# Fitting a minibinder to a hexapeptide transferase

The starting design is a minibinder of 69 residues with four helices. It sits against the N-terminal region of its target, a hexapeptide transferase (six repeat-containing protein) from Prevotellaceae.

Starting design: DDDDDAGRTPEQRAARRQAKAELEEIRESYERNGGSLTRADRERFLRVMQRLHEHGYIDDEFWDQVKAS

Target, possibly a single domain of the protein: MSRIINYFFIRIYTLFLRPRFAHLGKGTHIGWKALRLKGLQYISVGDKTFIASGAQLTAWDSHNGNRYNPSITIGNCCAIRENCHITAINCIAIGNHLLTGTNVLITDNSHGQSIREHMSMPFTERPLYSKGPVAIGNNVWLGNNVCVMPGVTIGDGAIIGANSVVTHNIPAYAVAAGIPAKVIKQL

Predicted structure:
Amino acid sequence: MSRIINYFFIRIYTLFLRPRFAHLGKGTHIGWKALRLKGLQYISVGDKTFIASGAQLTAWDSHNGNRYNPSITIGNCCAIRENCHITAINCIAIGNHLLTGTNVLITDNSHGQSIREHMSMPFTERPLYSKGPVAIGNNVWLGNNVCVMPGVTIGDGAIIGANSVVTHNIPAYAVAAGIPAKVIKQL
Amino acid sequence: DDDDDAGRTPEQRAARRQAKAELEEIRESYERNGGSLTRADRERFLRVMQRLHEHGYIDDEFWDQVKAS
């Protein structure tokens, strides 16, 4: 009984959000009560993907007078758990069959560059900066509390252990973990 | 809430806004009660879904599933 009611909440919430997205595929659902939704017209999601409650999906086309051309693409059959944050000013591309744990961060940007010349400006006044796009392949598993940092490519079939911070590319079919994440096994 | 209701009447848009607000209240009660609805909230939920059906936001198949639950 309670499970069926939650299913109806999710379906209605998704129905109200669908026209705002660039694309939401068939059978894709967005969990109730997203925390922050920005730039949905730059966000495309494939078929049969579920994005659980508490999501932050933000694509910024402007910030502090600066302009960006963001895109976020999420493929088919992804399961993105509660409280995940996906934020772009540049490009985040996610393939099919991504599985995340809770509280995952995927970002292509930060407040300013990490260079001495910018340290005299308050961070809130600096332009957002992207070191590079983020690409996540097919059949990837990200554990709870994983952070995927700007400029990272994660290859098909990779597994990232919980609480890891991914600052460098991860090869296809690798198992990586840690802060920063390091490959610990090649499958 | 804005504008993604293109082709909808003002009455349909008002029904959507009211339904959204009521569904948020019911969901909050559901969470406070550990993932269950009181009888009163279940009845309120059915009335909200009926109004959404009447204003064209949910189709007959979806409404039938709601009624069968």

The binder's second, third and fourth helices gather around a hydrophobic helical surface made of target I5, F8, F9, I12 and F16. Helix 2 also reaches a target loop carrying W32 and K33, while helix 1 touches target P19 and R20.

All structures and binding outcomes here come from computation, not measurement. Each trial mutates the parent, meaning the best design so far.

## The edges of the target helix

Problem: Trial 1 makes Y30F in helix 2 and Q65E in helix 4. What comes of removing a hydroxyl and adding a negative charge?

Solution: Predicted affinity rises, and this design becomes the parent. Y30 hydrogen-bonds to the backbone of target S2, whereas F30 rests against target S2 and I5; binder G35 also loses its backbone hydrogen bond to that serine. E65 stays on target F8 and turns a hydrogen bond with target R11 into a salt bridge. Either the nonpolar packing or the charge pairing could account for the gain.

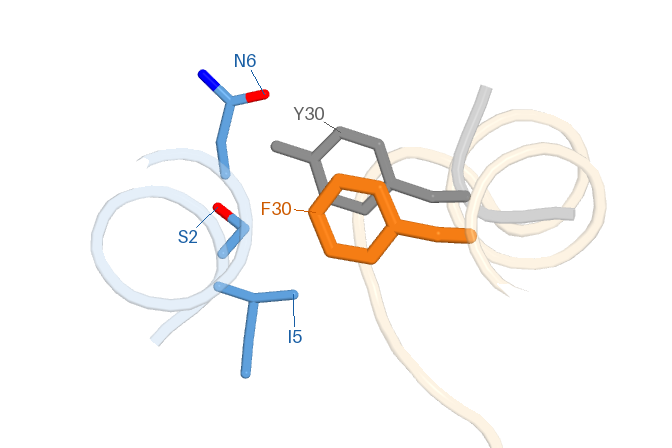
Y30F beside target S2, I5 and N6, with the old side chain gray, the new one orange and target residues blue. The close-ups each come from a single predicted structure, whose polar contacts are dashed; the text follows the consensus of the predictions, so the two can differ.

Problem: Trial 2 places A14E and K20A in helix 2. How does a more negative helix fare?

Solution: It is a poorer predicted binder, so the parent stays. Position 14 has no lasting contact with the target in either form, and A20 touches target F16 as the lysine does. Binder D4 loses contact with target R20, but these small differences do not clearly explain the result.

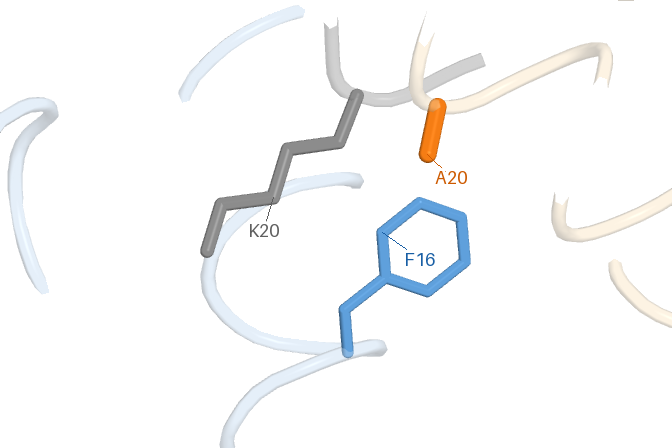
K20A next to target F16.

## Around target F9 and the W32 loop

Problem: Trial 3 combines E24Q in helix 2 with F45V in helix 3. What do a neutral amide and a smaller hydrophobic side chain do?

Solution: Predicted affinity falls sharply, and the variant cannot be reliably placed on the target. In the parent, E24 lies against target W32 and forms a salt bridge with target K33, while F45 meets target F8 and F9. Glutamine lacks the charge and valine lacks the ring's reach, so either loss could be responsible.

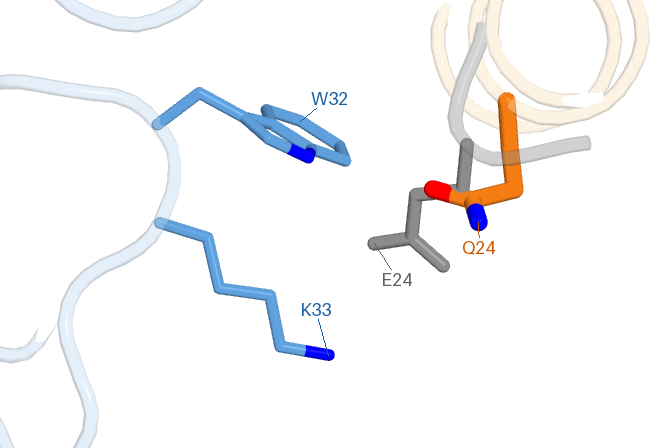
E24Q with target W32 and K33.

Problem: Trial 4 removes an arginine from helix 2 with R27Q and adds one to helix 3 with L52R. How does the exchange turn out?

Solution: The variant underperforms badly in silico, with no dependable binding arrangement. The parent's R27 hydrogen-bonds to target N6 and lies along target F9 and W32, and its L52 covers target I12 and F16. A charge on that nonpolar patch is plausibly costly, though shortening residue 27 may also matter.

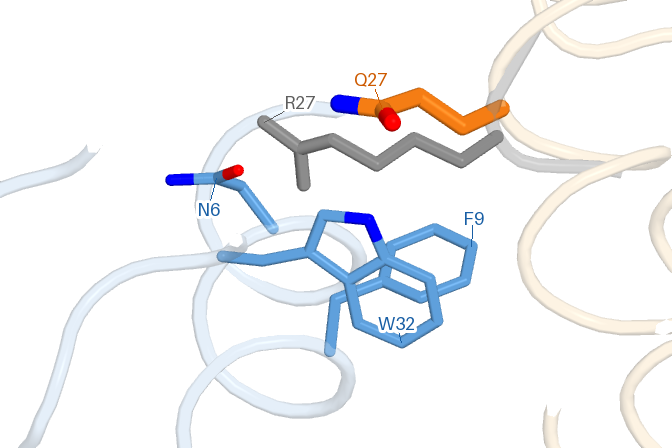
R27Q, overlaid on the parent's pose, with target N6, F9 and W32.

Problem: Trial 5 pairs D5E in helix 1 with R27H in helix 2. What follows from a longer acid and an imidazole ring?

Solution: This is a better predicted binder, and both mutations carry forward. H27 keeps the contacts with target F9 and W32, and hydrogen-bonds to target W32 in place of target N6. A compact, mostly neutral ring may suit these aromatic neighbors and the nearby target K33. Residue 5 makes no stable contact before or after, which points toward H27 without isolating it. Binder D4 loses its contact with target R20 here too.

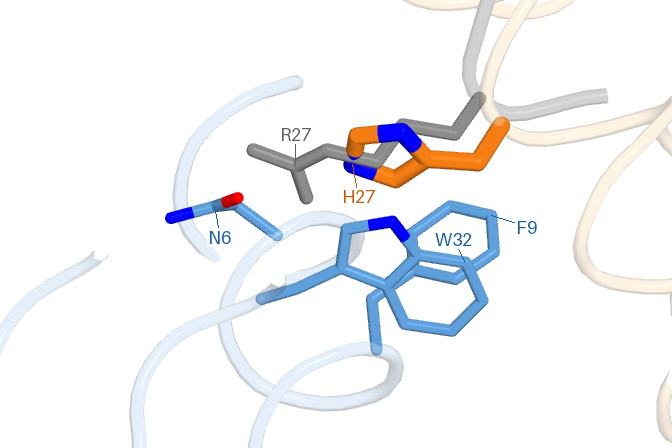
R27H among target N6, F9 and W32.

## The two flanks, at target F8 and F9

Problem: Trial 6 introduces D2I in helix 1 and F62A in helix 4. What happens when one site gains hydrophobic surface and another gives it up?

Solution: Predicted affinity drops steeply. Residue 2 has no steady partner either way, but F62 lies against target F8 and R11, which alanine scarcely reaches. Binder Y57 gains contact with target L15, while the E24 salt bridge, the I26 contact with target F9 and the F45 contact with target F8 disappear. Removing the ring may unsettle the wider interface.

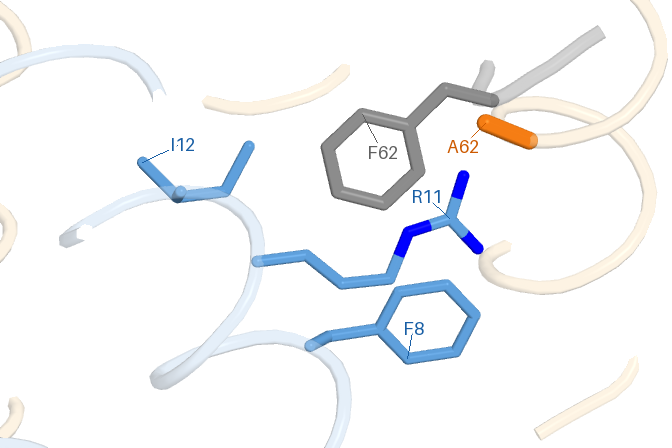
F62A facing target F8, R11 and I12.

Problem: Trial 7 changes three helices with I26Y, L52F and E65R. How does the design respond to two new rings and a reversed charge?

Solution: It becomes a far poorer predicted binder, and its placement is uncertain. In the parent, I26 touches target F9, L52 touches target I12 and F16, and E65 pairs with target R11. Larger rings might crowd the first two sites, and R65 would face a like charge, but these effects cannot be separated.

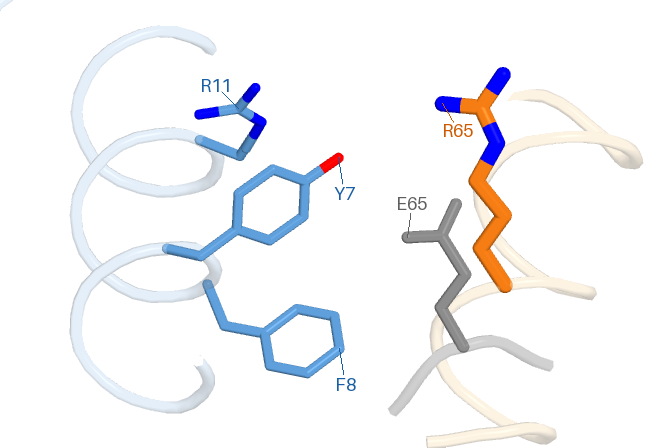
E65R near target Y7, F8 and R11.

Problem: Trial 8 puts leucine in helix 2 and the following loop, through F30L and G35L. Which way does the prediction move?

Solution: Predicted affinity falls. In the current parent, F30 spans target S2, I5, N6 and F9, and of these L30 retains only F9. Residue 35 merely grazes target S2 in both forms. Reduced coverage is a likely cause, although replacing a flexible glycine could also strain the loop.

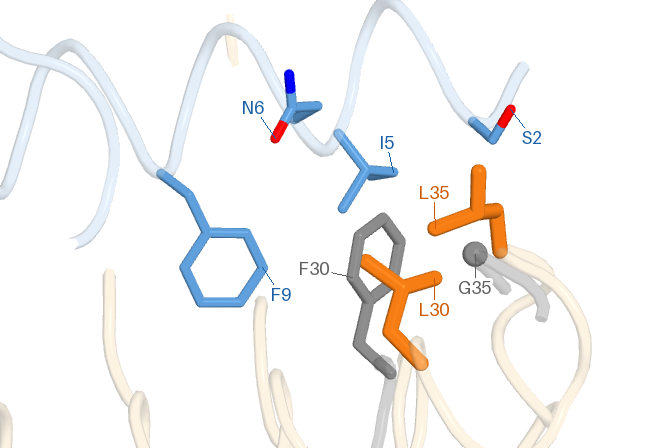
F30L and G35L with target S2, I5, N6 and F9.

Problem: Trial 9 makes L52I in helix 3 and F62M in helix 4. What is the effect of two swaps among hydrophobic residues?

Solution: The design underperforms by a wide margin in silico. I52 keeps leucine's contacts with target I12 and F16. M62 stays on target R11 but trades target F8 for I12; binder S69 also leaves target F8, while binder Y57 gains target F16. Uncovering target F8 may hurt, as may isoleucine's branching close to the helix backbone.

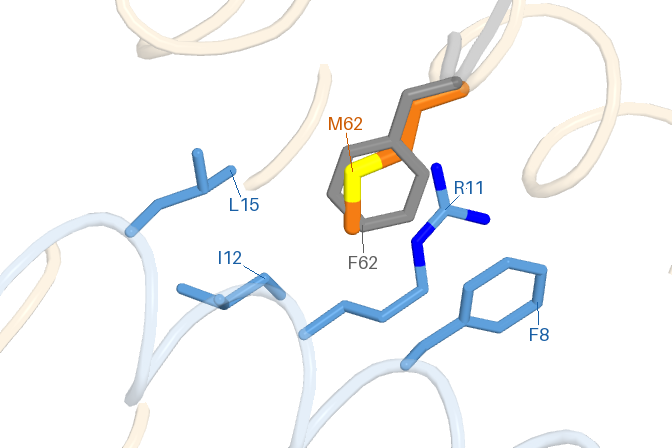
F62M beside target F8, R11, I12 and L15.

Problem: Trial 10 brings together E5H in helix 1 with K20A and I26L in helix 2. How does this trio compare with the parent?

Solution: It outperforms the parent in silico and takes its place. Residue 5 still has no steady contact, residue 20 only brushes target F16 before and after, and L26 meets target F9 as isoleucine does. Binder L23 gains contact with target F16. Leucine and alanine both favor helices, so helix 2 may settle better. K20A also appears in the poorer variant of trial 2, a reminder that a group's outcome does not reveal each member's effect.

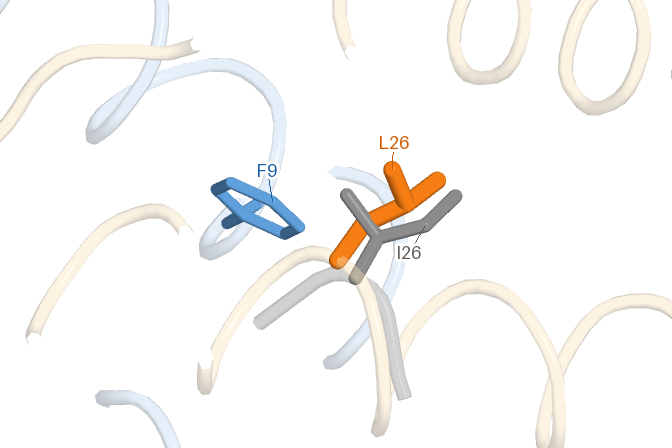
I26L against target F9.

Problem: Trial 11 tests F30Q in helix 2 and E65H in helix 4. What do an amide and a histidine bring to these sites?

Solution: They bring a large fall in predicted affinity. Q30 only skims target N6 and F9, giving up phenylalanine's broad coverage. H65 remains on target F8 but lacks the salt bridge to target R11. Binder M49 gains target I12, while binder L23 and F62 lose target F16 and L15, respectively. Both mutations remove interactions, so both may contribute.

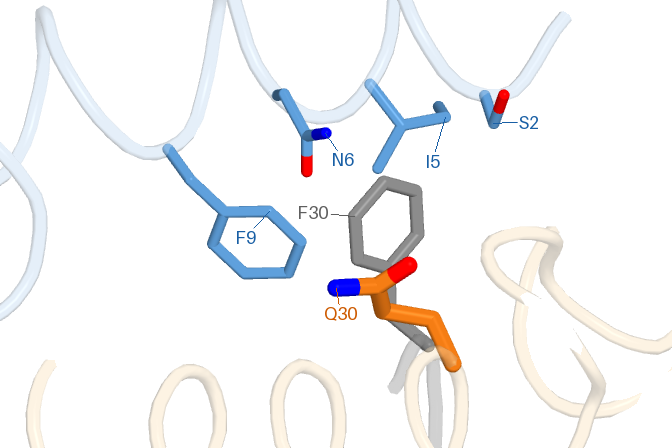
F30Q with target S2, I5, N6 and F9.

## Along the binder's second helix and its neighbors

Problem: Trial 12 makes L23W in helix 2, Y57W in a loop and E65L in helix 4. How does added hydrophobic bulk fare?

Solution: The result is a much poorer predicted binder with no trustworthy pose. The parent's L23 nestles among target I12, F16 and W32, where tryptophan may not fit. Y57 makes only glancing contact with target L15 and F16, so its part is unclear. Leucine at 65 cannot reproduce the salt bridge to target R11.

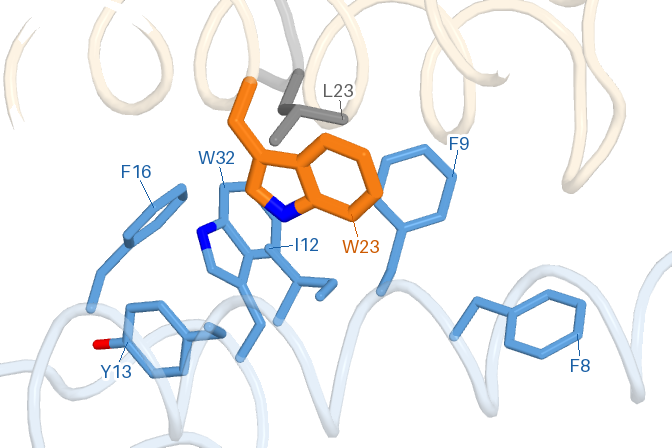
L23W amid target F8, F9, I12, Y13, F16 and W32.

Problem: Trial 13 shifts aromatic bulk by one turn of helix 2, using L26W and F30I. What does that do?

Solution: Predicted affinity plunges, and no convincing complex emerges. In the parent, both L26 and F30 touch target F9, with F30 extending to target S2, I5 and N6. Tryptophan may crowd the shared site, while isoleucine may leave the start of the target helix uncovered.

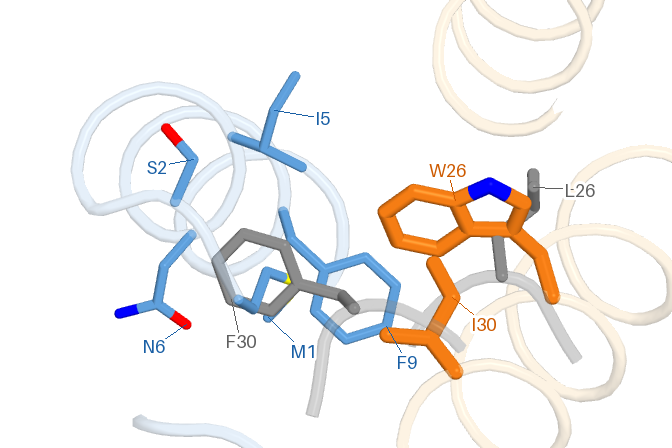
F30I and L26W near target M1, S2, I5, N6 and F9.

Problem: Trial 14 combines D2E in helix 1 with R16H and L23I in helix 2. Where do these chemically related replacements lead?

Solution: The variant falls far behind the parent in silico. E2 loses the contact that D2 now has with target R20, while H16 stays on target F16 as arginine does. I23 keeps target I12 and W32 but exchanges target F16 for F9. Binder M49 replaces L52 on target I12, and binder F62 leaves target L15. This reshuffling suggests that shape matters at position 23, though the other mutations may share the blame.

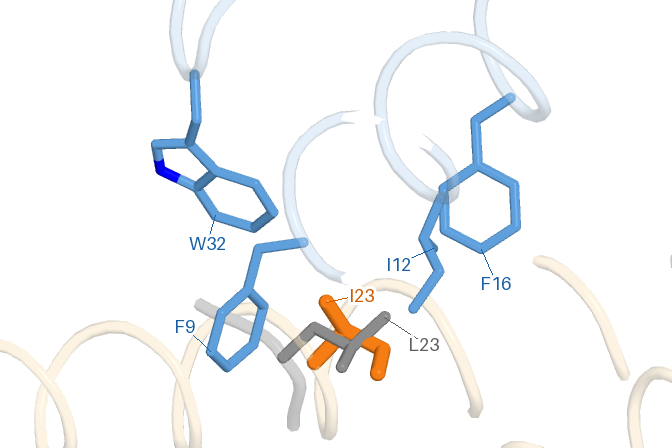
L23I with target F9, I12, F16 and W32.

Problem: Trial 15 joins E24V in helix 2 to F62M in helix 4. How does methionine do in this company?

Solution: The pair makes a poorer predicted binder. V24 touches target W32 but gives up the salt bridge with target K33. M62 contacts target R11 and I12, abandoning target F8 and L15. Binder M49 gains target I12, and binder S69 again leaves target F8. The repeated pattern suggests that a flat ring covers this site better than a flexible chain.

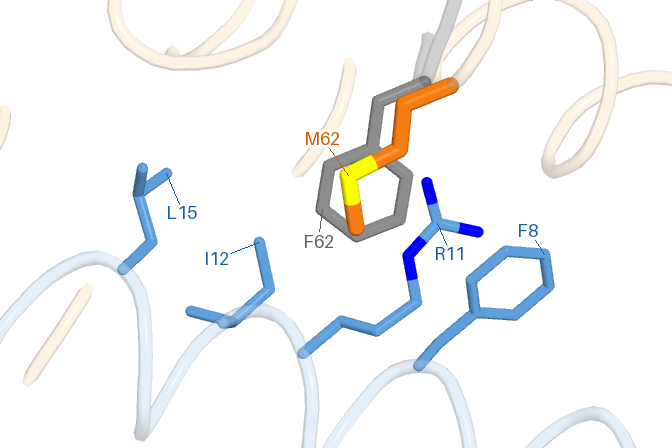
F62M and target F8, R11, I12 and L15.

Problem: Trial 16 makes H27K in helix 2 and R42N in helix 3. What results from relocating a positive charge?

Solution: Predicted affinity declines. K27 still lies against target F9 and W32, but its hydrogen bond goes to target N6, as arginine's does earlier. Residue 42 hardly reaches target I5 in either form. Together with trial 5, this suggests a preference for histidine's ring and its bond to target W32.

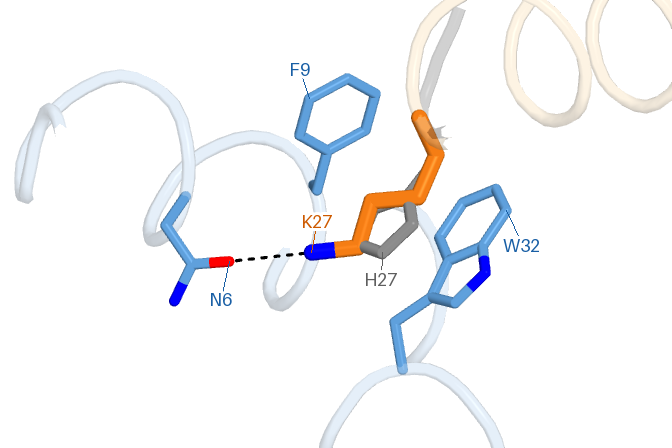
H27K beside target N6, F9 and W32.

Problem: Trial 17 shortens two side chains of helix 2 with R16T and E24D. How does the trimmed design compare?

Solution: It underperforms in silico, and the parent stands. T16 still touches target F16. D24 preserves the salt bridge with target K33, although its packing moves from that lysine to target W32, and binder D3 gains target R20. The contacts offer little explanation; the weaker helix preference of threonine and aspartate is one possibility.

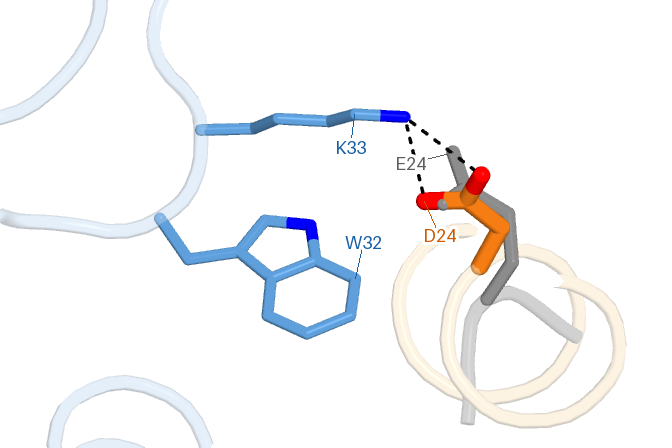
E24D next to target W32 and K33.

## The interface as a whole

The best design comes from trial 10 and is a far better predicted binder than the start. It accumulates the mutations of trials 1, 5 and 10, which amount to D5H, K20A, I26L, R27H, Y30F and Q65E.

Final design: DDDDHAGRTPEQRAARRQAAAELEELHESFERNGGSLTRADRERFLRVMQRLHEHGYIDDEFWDEVKAS

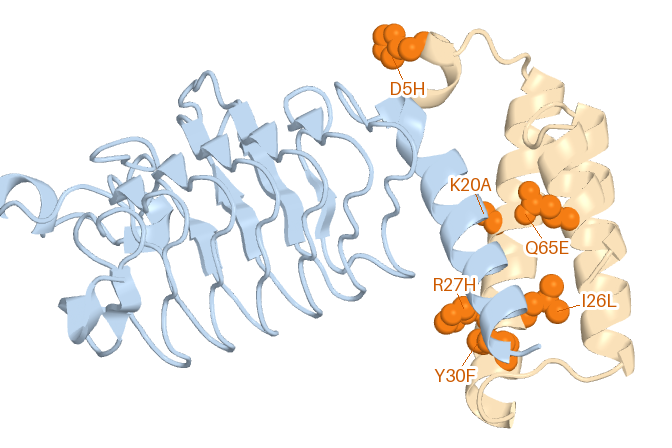
The final complex, with the target pale blue, the binder pale orange and side chains that differ from the start as orange spheres.

Because every trial changes several residues, preferences at single positions remain inferences. The predictions favor a closely fitted hydrophobic surface around the target helix. Phenylalanines at binder positions 30, 45 and 62 cover the helix's beginning and target F8 and F9. Leucines at 23 and 52 meet target I12 and F16, and another at 26 meets target F9.

Around this core, the predictions favor histidine at 27, hydrogen-bonded to target W32, and glutamates at 24 and 65, paired with target K33 and R11. They disfavor shrinking the phenylalanines, putting bulky rings or a charge in the leucine sites, swapping those leucines for isoleucine, and removing the negative charges that face the target's basic residues.